# An antibody Fv against silkworm TDRD12

The starting design is an antibody Fv set against strands and loops of the putative ATP-dependent RNA helicase TDRD12 from Bombyx mori. All structures and binding outcomes here are computed predictions, not measurements.

Target: LSKPKICWSQNKNTVKLKILIAGIEDYKLKIEDRAVAFSANHCDVEYGFKLELYGVVDVNKSRHSNKGQYVLVTMTKLMCRNWLALT

Starting design: VH: QVQLVQSGAEVKKPGASVKVSCKAFGYTFTGYYMHWVRQAPGQGLEWVGWIYPNSGYTKYAQKFQGRVTMTRDTSISTAYMELSRLRSDDTAVYYCARWDEDWDFGAFDIWGQGTMVTVSS VL: DIQMTQSPSSVSASVGDRVTIACRASQDISSYLNWYQQRPGKAPQLLIYAASSLQSGVPSRFSGSGSGTDFTLTINSLQPEDFATYYCQQYDSFPYTFGGGTKLEIK

Here is the predicted structure of the unmutated complex.
């Protein structure tokens, strides 16, 4: 199971995660209070990971989309403060 | 000076193919996705597809799948779009456009001048 | 695919007028929306990215607003060079799609 490259950024209210797989057709992504899980098949390679997050997110105010060059995950923090790390 | 310069206008008959070139100047060609967008006379803009020049990897709009091929030659900083089995409704100006992105916000910041492709019998 | 609906399809206005152009997305696109200007016979040019950020070199009479599904381009104090067609474009979700355009004509 291959782990795609990821990068992330934040402000006080949000955490954004880029999953760096270009041209993906389909994927599964689950956002939980303190975790995010990803899986996909792309070009005959199985990709996946699960991250346990540093802080708690509001699942109902979190979203994701396929932006073509990558999948973007935007998570709304439950507490408006900077995290020291992604995980 | 950053710019994209496209090949000249083409007149083709139905069933033929056309290959349009787009040469990049003034920036690192392999560092940016290149898109193709077309515009039929008097009509709006329609996305055709993209190529990432570093890898050569492409993605096409579904309506062009099987008829369009996008390639590049990194040694001369040039992207190409070939459209086959031309029909009269392929008559359009074809633009190449650079996608410039700052983390998650991007845009088509540089466009070629356009290449008119006319398909008529 | 995300459908982008622009309104109006055309508008007549005079130099000095204030004009607003609307763009509506078929689903939430956050702020992943750009505006382009296309003068007759020319390639489109980027005006606004990220819904409200002005591209370098674009006059301050242009502004963009909105997020989610409803977006507006505003042109304050129209100049002769502003008579063109304007397109919105979403990039929240692939494939990227354009609005149908709004033609701004001299009255």
């Amino acid at each position: 199971l291959s782990k795609p490259k990821i990068c992330w950024s934040q402000n006080k209210n949000t955490v954004k995660l880029k999953i760096l797989i270009a041209g993906i057709e389909d994927y599964k992504l689950k956002i939980e209070d303190r975790a995010v899980a990803f899986s996909a098949n792309h070009c005959d390679v199985e990709y996946g990971f699960k991250l346990e997050l540093y802080g708690v997110v509001d699942v109902n105010k979190s979203r994701h989309s396929n932006k073509g060059q990558y999948v973007l995950v935007t998570m709304t923090k439950l507490m408006c403060r900077n995290w020291l790390a992604l995980t | 000076q950053v710019q994209l310069v496209q090949s000249g206008a083409e007149v083709k008959k139905p069933g033929a193919s056309v290959k349009v070139s787009c040469k990049a100047f003034g920036y690192t060609f392999t560092g940016y996705y290149m898109h193709w967008v077309r515009q039929a006379p008097g009509q709006g803009l329609e996305w055709v597809g993209w190529i990432y020049p570093n890898s050569g990897y492409t993605k096409y709009a579904q309506k062009f799948q099987g008829r369009v091929t996008m390639t590049r030659d990194t040694s001369i900083s040039t992207a190409y779009m070939e459209l086959s089995r031309l029909r009269s409704d392929d008559t359009a100006v074809y633009y190449c456009a650079r996608w410039d992105e700052d983390w998650d916000f991007g845009a088509f910041d540089i466009w070629g001048q356009g290449t008119m492709v006319t398909v008529s019998s | 695919d995300i459908q982008m609906t622009q309104s109006p399809s055309s508008v007549s206005a005079s130099v000095g007028d204030r004009v607003t152009i609307a763009c509506r997305a078929s689903q939430d696109i956050s702020s992943y929306l750009n505006w382009y200007q296309q003068r007759p016979g020319k390639a489109p040019q980027l005006l606004i990215y990220a819904a409200s950020s002005l591209q370098s070199g674009v006059p301050s009479r242009f502004s963009g607003s909105g997020s989610g599904t409803d977006f507006t381009l505003t042109i304050n104090s129209l100049q002769p060079e502003d008579f063109a067609t304007y397109y919105c474009q979403q990039y929240d979700s692939f494939p990227y799609t354009f609005g149908g355009g709004t033609k701004l004509e001299i009255k």

H: and L: mark the binder's heavy and light chains, and target residues have no prefix. Numbering is sequential along each chain.

In CDR-H3, H:W103 lies across C7, W8, S9, K16 and K18, while H:D104 forms a salt bridge with K16. CDR-L3 follows the stretch from R63 to G68, and H:K59 pairs with E25.

## CDR-L3 and CDR-H2

L:D92 forms a salt bridge with R63 and hydrogen bonds with S65. Does L:D92H loosen the predicted hold on the target? Yes, probably. Histidine keeps only the backbone bond to S65, and L:D28 loses its bond to R63, although H:Y33 gains one to Q69. A mostly neutral ring seems a poor substitute for a carboxylate beside arginine, and L:D92 stays.

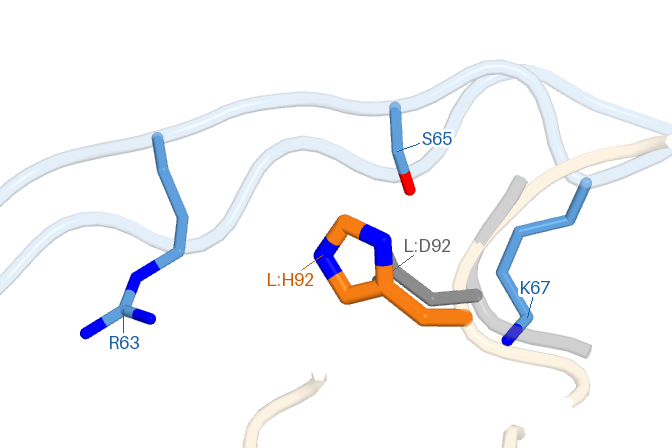
L:D92H is shown with the old side chain in gray, the new one in orange, and target residues R63, S65 and K67 in blue. Throughout, dashed lines are the polar contacts of just the one model drawn; a bond that most other predictions lack is treated as absent in the text.

H:N54 has no lasting contact with the target. Does H:N54D make the modelled association less stable? No, it is predicted to be more stable, and this becomes the best design so far. The aspartate finds no partner either, though L:Y32 now rests against K67. Added negative charge may suit this lysine-rich site, but the contacts offer no direct explanation.

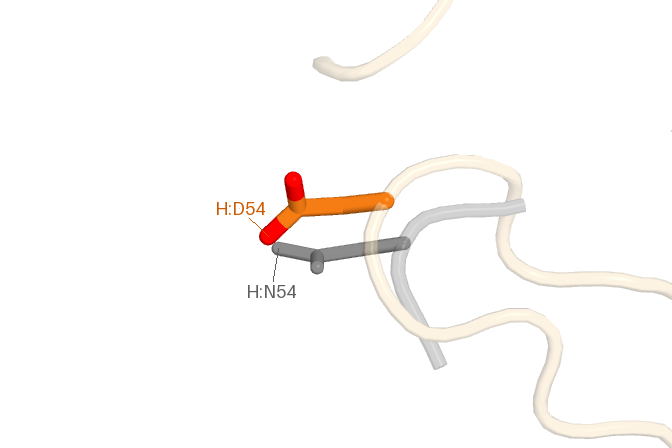
H:N54D is shown, with no target residue near enough to draw.

H:F105 grazes K16, while H:Y52 and H:D54 make no regular contact. How would predicted binding shift with H:Y52N, H:D54N and H:F105S? It would probably not shift. None of the new residues engages the target, and L:Y96 settles against K67. The phenyl ring appears dispensable, but the mutant is not kept.

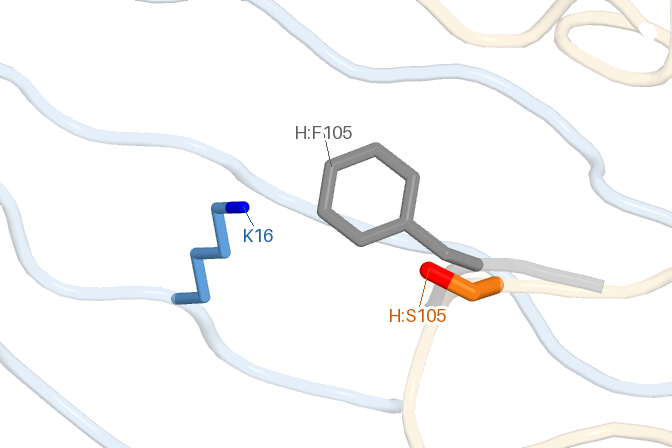
H:F105S is shown with target residue K16.

Do H:Y52S and H:D54N, at those same non-contacting positions, improve recognition in the model? No, predicted recognition is about the same, and the mutant is set aside. Neither residue gains a partner, and H:E101 loses a hydrogen bond to Q69, which apparently matters little.

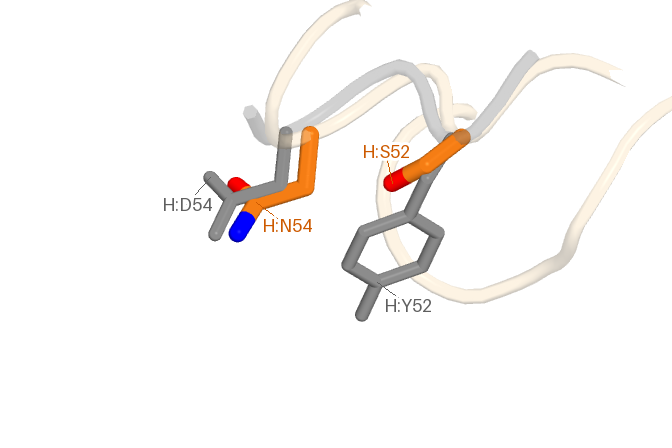
H:Y52S and H:D54N are shown, with no target residue close enough to include.

L:S93 only brushes S65 and N66. Were the binder to carry L:S93T with H:Y52N and H:D54N, how would it fare? It is predicted to be on par with the best design so far, which stays. Threonine makes the same faint contacts, suggesting that an extra methyl group adds little.

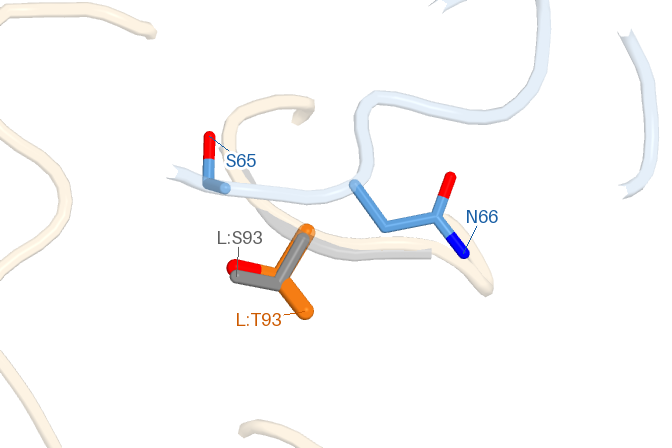
L:S93T is shown with target residues S65 and N66.

## Around Q69 and the neighbouring binder loops

H:Y33 leans on Q69, and L:D28 holds R63 by a backbone hydrogen bond and a salt bridge. L:F94 covers N66 and G68 and bonds to N66 backbone to backbone. Do H:Y33N, L:D28E and L:F94L together bring a computed gain in affinity? No, predicted affinity falls sharply.

H:N33 still meets Q69, but L:E28 and L:L94 only skim the target, and L:D92 loses a bond to S65. New contacts from H:Y52 and H:Y57 do not compensate. A loosened light chain is a plausible cause, though no single mutation can be blamed.

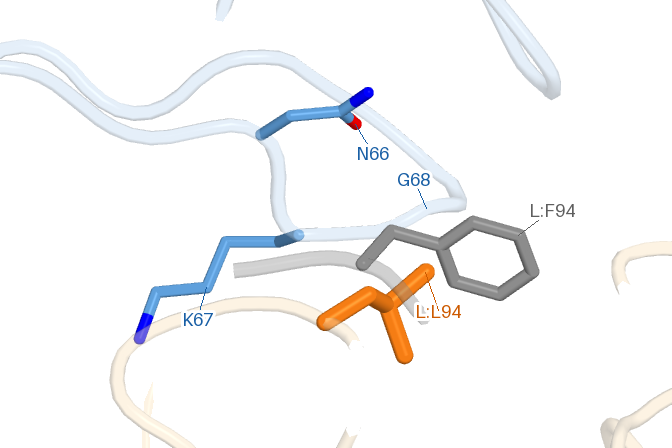
L:F94L is shown with target residues N66, K67 and G68.

H:Y33F removes the hydroxyl from the ring beside Q69. Combined with H:Y52N and H:D54N, does it reduce the modelled hold? Yes, the predicted hold is weaker. Phenylalanine keeps Q69 and adds A22, so the contacts do not explain the loss. The accompanying pair is tolerated in earlier mutants, which points tentatively to the missing polar group.

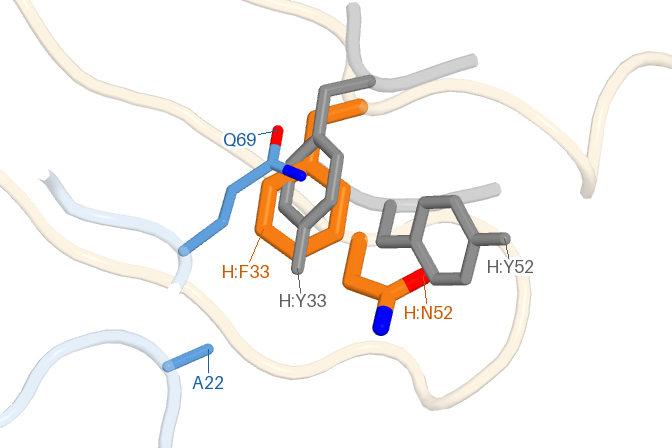
H:Y33F and H:Y52N are shown with target residues A22 and Q69.

H:S55, like H:Y52 and H:D54, has no consistent partner. Do H:Y52N, H:D54N and H:S55E destabilize the modelled association? No, predicted stability rises slightly, and this mutant becomes the best design so far. The new residues remain out of contact, while H:K59 lies against E25 and H:E101 loses its bond to Q69. Glutamate may replace the charge given up at H:54, although its effect is not isolated.

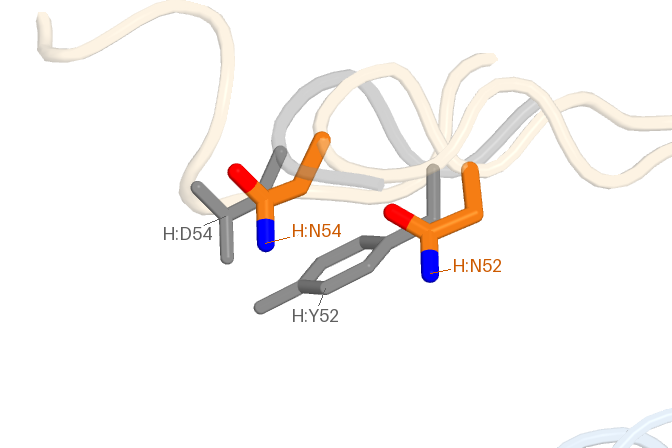
H:Y52N and H:D54N are shown, with no target residue within drawing range.

## CDR-H3 and CDR-H2

H:E101 lies against Y70 and hydrogen bonds to it. How would predicted binding shift with H:E101Y and the reversion H:E55S? It would likely weaken greatly. Tyrosine touches Q69 and Y70 without making that bond. H:K59 loses packing contacts and L:D28 its salt bridge, although L:D92 gains one with K67. Aromatic bulk seems not to replace the acid, but the mutant removes negative charge at both positions.

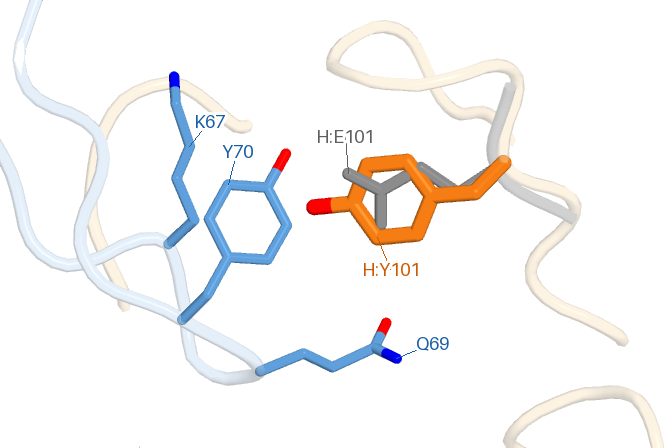
H:E101Y is shown with target residues K67, Q69 and Y70.

H:Y57 rests on A22 and G23. Does H:Y57W, together with H:E55S, improve modelled recognition? No, predicted recognition worsens. Tryptophan finds no stable contact, and H:K59 again loses its packing against G23 and E25. The larger ring may fit this loop poorly, though the reversion could contribute.

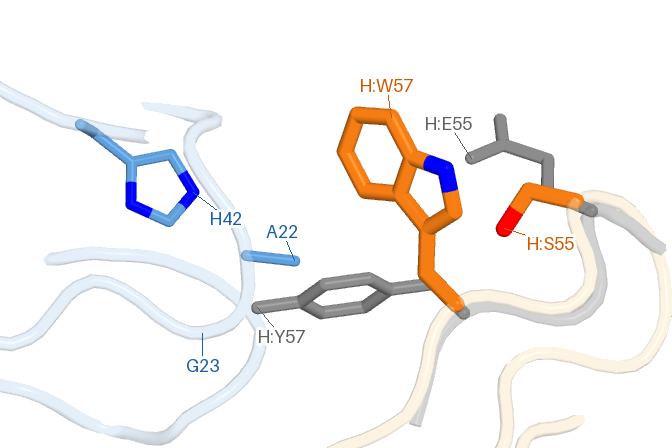
H:Y57W and H:E55S are shown with target residues A22, G23 and H42.

Neither H:G106 nor H:E55 holds onto the target. Were the binder to carry H:G106A and H:E55S, how would it fare? It is predicted to do worse than the best design so far. Neither new residue makes contact, but H:W50 shifts from G23 to G68 and Q69, H:W103 adds L17, and H:K59 loses packing. Alanine may restrict a loop shape that glycine allows, or the lost charge may matter.

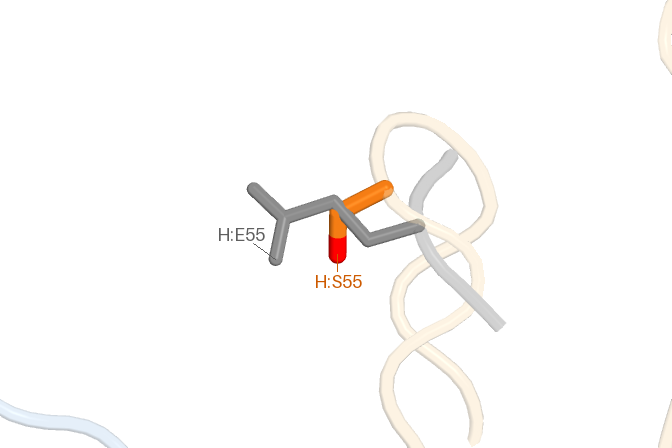
H:E55S is shown, with no target residue near enough to appear.

## CDR-H1 and the light-chain loops

H:Y33 contacts Q69, L:S93 brushes S65 and N66, and L:Y96 bonds to the backbone of K67. H:Y32 and L:A51 have no regular partners. Do H:Y32H, H:Y33W, L:A51S, L:S93W and L:Y96W bring a computed gain in affinity? Yes, predicted affinity improves slightly, and all five are carried forward.

L:W93 spreads over Y27, S65 and N66, while H:W33 and L:W96 preserve their predecessors' contacts. Tryptophan offers a broad face and, like tyrosine, can donate a hydrogen bond. The extra surface covered at L:93 is a plausible reason, but the credit belongs to the set.

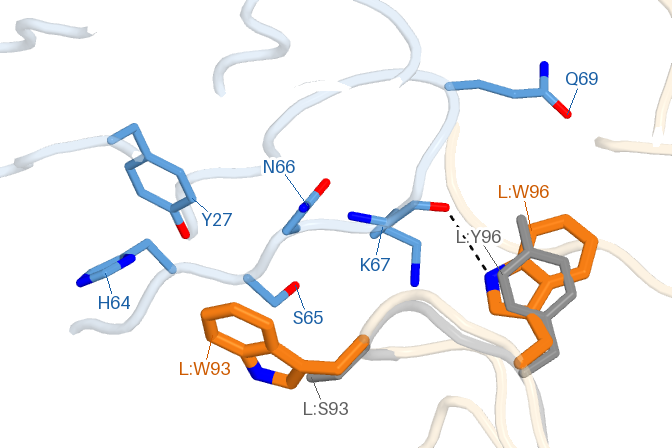
L:S93W and L:Y96W are shown with target residues Y27, H64, S65, N66, K67 and Q69.

H:W33 now sits against Q69, and L:D28 has a backbone bond to R63. Do H:W33N and L:D28W reduce the expected hold? Yes, the predicted hold weakens. L:W28 keeps the bond and lies along R63, but H:N33 scarcely reaches Q69. H:K59 also loses its salt bridge to E25, and H:Y57 a bond to A22. The heavy-chain losses seem to outweigh the light-chain gains.

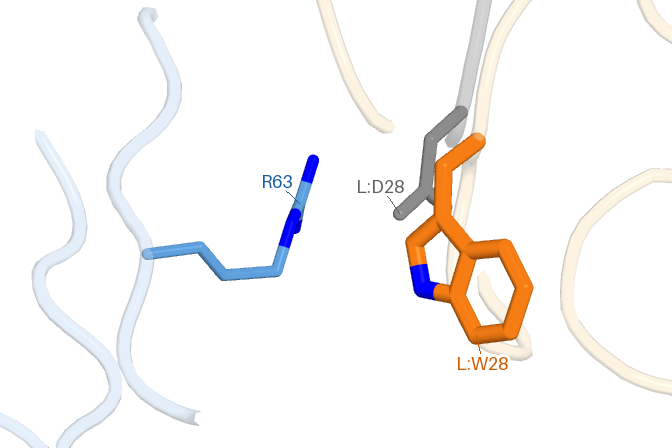
L:D28W is shown with target residue R63.

At the same contacts with Q69 and R63, do H:W33Q and L:D28Y make the modelled association less stable? Yes, predicted stability drops. Both new residues touch those partners, and H:N52 gains a bond to Q69. However, the backbone bond to R63 disappears, as do the bonds from H:Y57 to A22 and L:W96 to K67. These losses may explain the drop, and either mutation could cause them.

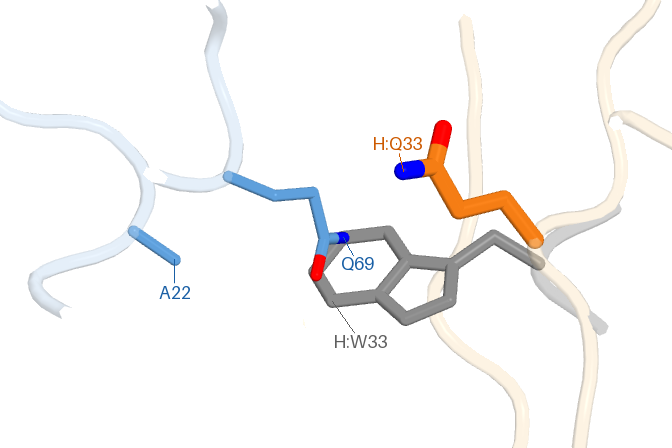
H:W33Q is shown with target residues A22 and Q69.

## The whole interface

The best design overall carries H:Y32H, H:Y33W, H:Y52N, H:S55E, L:A51S, L:S93W and L:Y96W. It is predicted to bind far better than the starting design, and its interface is modelled with confidence.

Final design: VH: QVQLVQSGAEVKKPGASVKVSCKAFGYTFTGHWMHWVRQAPGQGLEWVGWINPNEGYTKYAQKFQGRVTMTRDTSISTAYMELSRLRSDDTAVYYCARWDEDWDFGAFDIWGQGTMVTVSS VL: DIQMTQSPSSVSASVGDRVTIACRASQDISSYLNWYQQRPGKAPQLLIYASSSLQSGVPSRFSGSGSGTDFTLTINSLQPEDFATYYCQQYDWFPWTFGGGTKLEIK

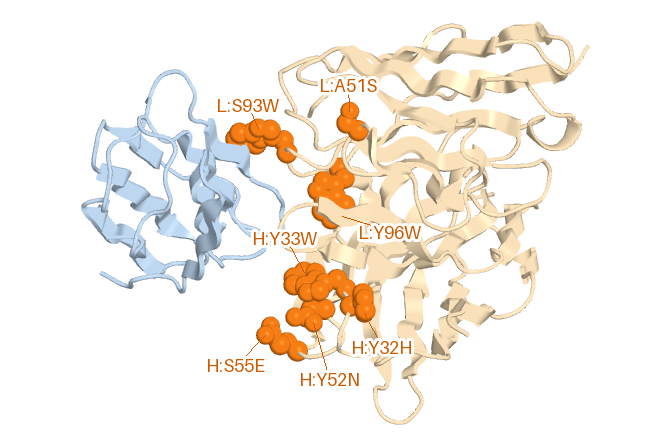
The final complex is shown with the target in pale blue, the binder in pale orange, and side chains that differ from the start as orange spheres.

The predictions favor charged partners for the target's charges: L:D92 for R63, H:D104 for K16 and H:K59 for E25, with H:W103 lying across the strands. Of these, only L:D92 is tested by mutation. They also favor H:E101 bonding to Y70 and, more tentatively, an acid at H:54 or H:55.

Along the target's loops, the predictions favor aromatic side chains: tyrosine or tryptophan at H:33 and L:96, tyrosine at H:57, phenylalanine at L:94 and possibly tryptophan at L:93. They argue against histidine at L:92, tyrosine at H:101, tryptophan at H:57, alanine at H:106, phenylalanine or an amide at H:33, and replacing L:D28. Most of these cautions come from combined mutations, so each position's share remains uncertain.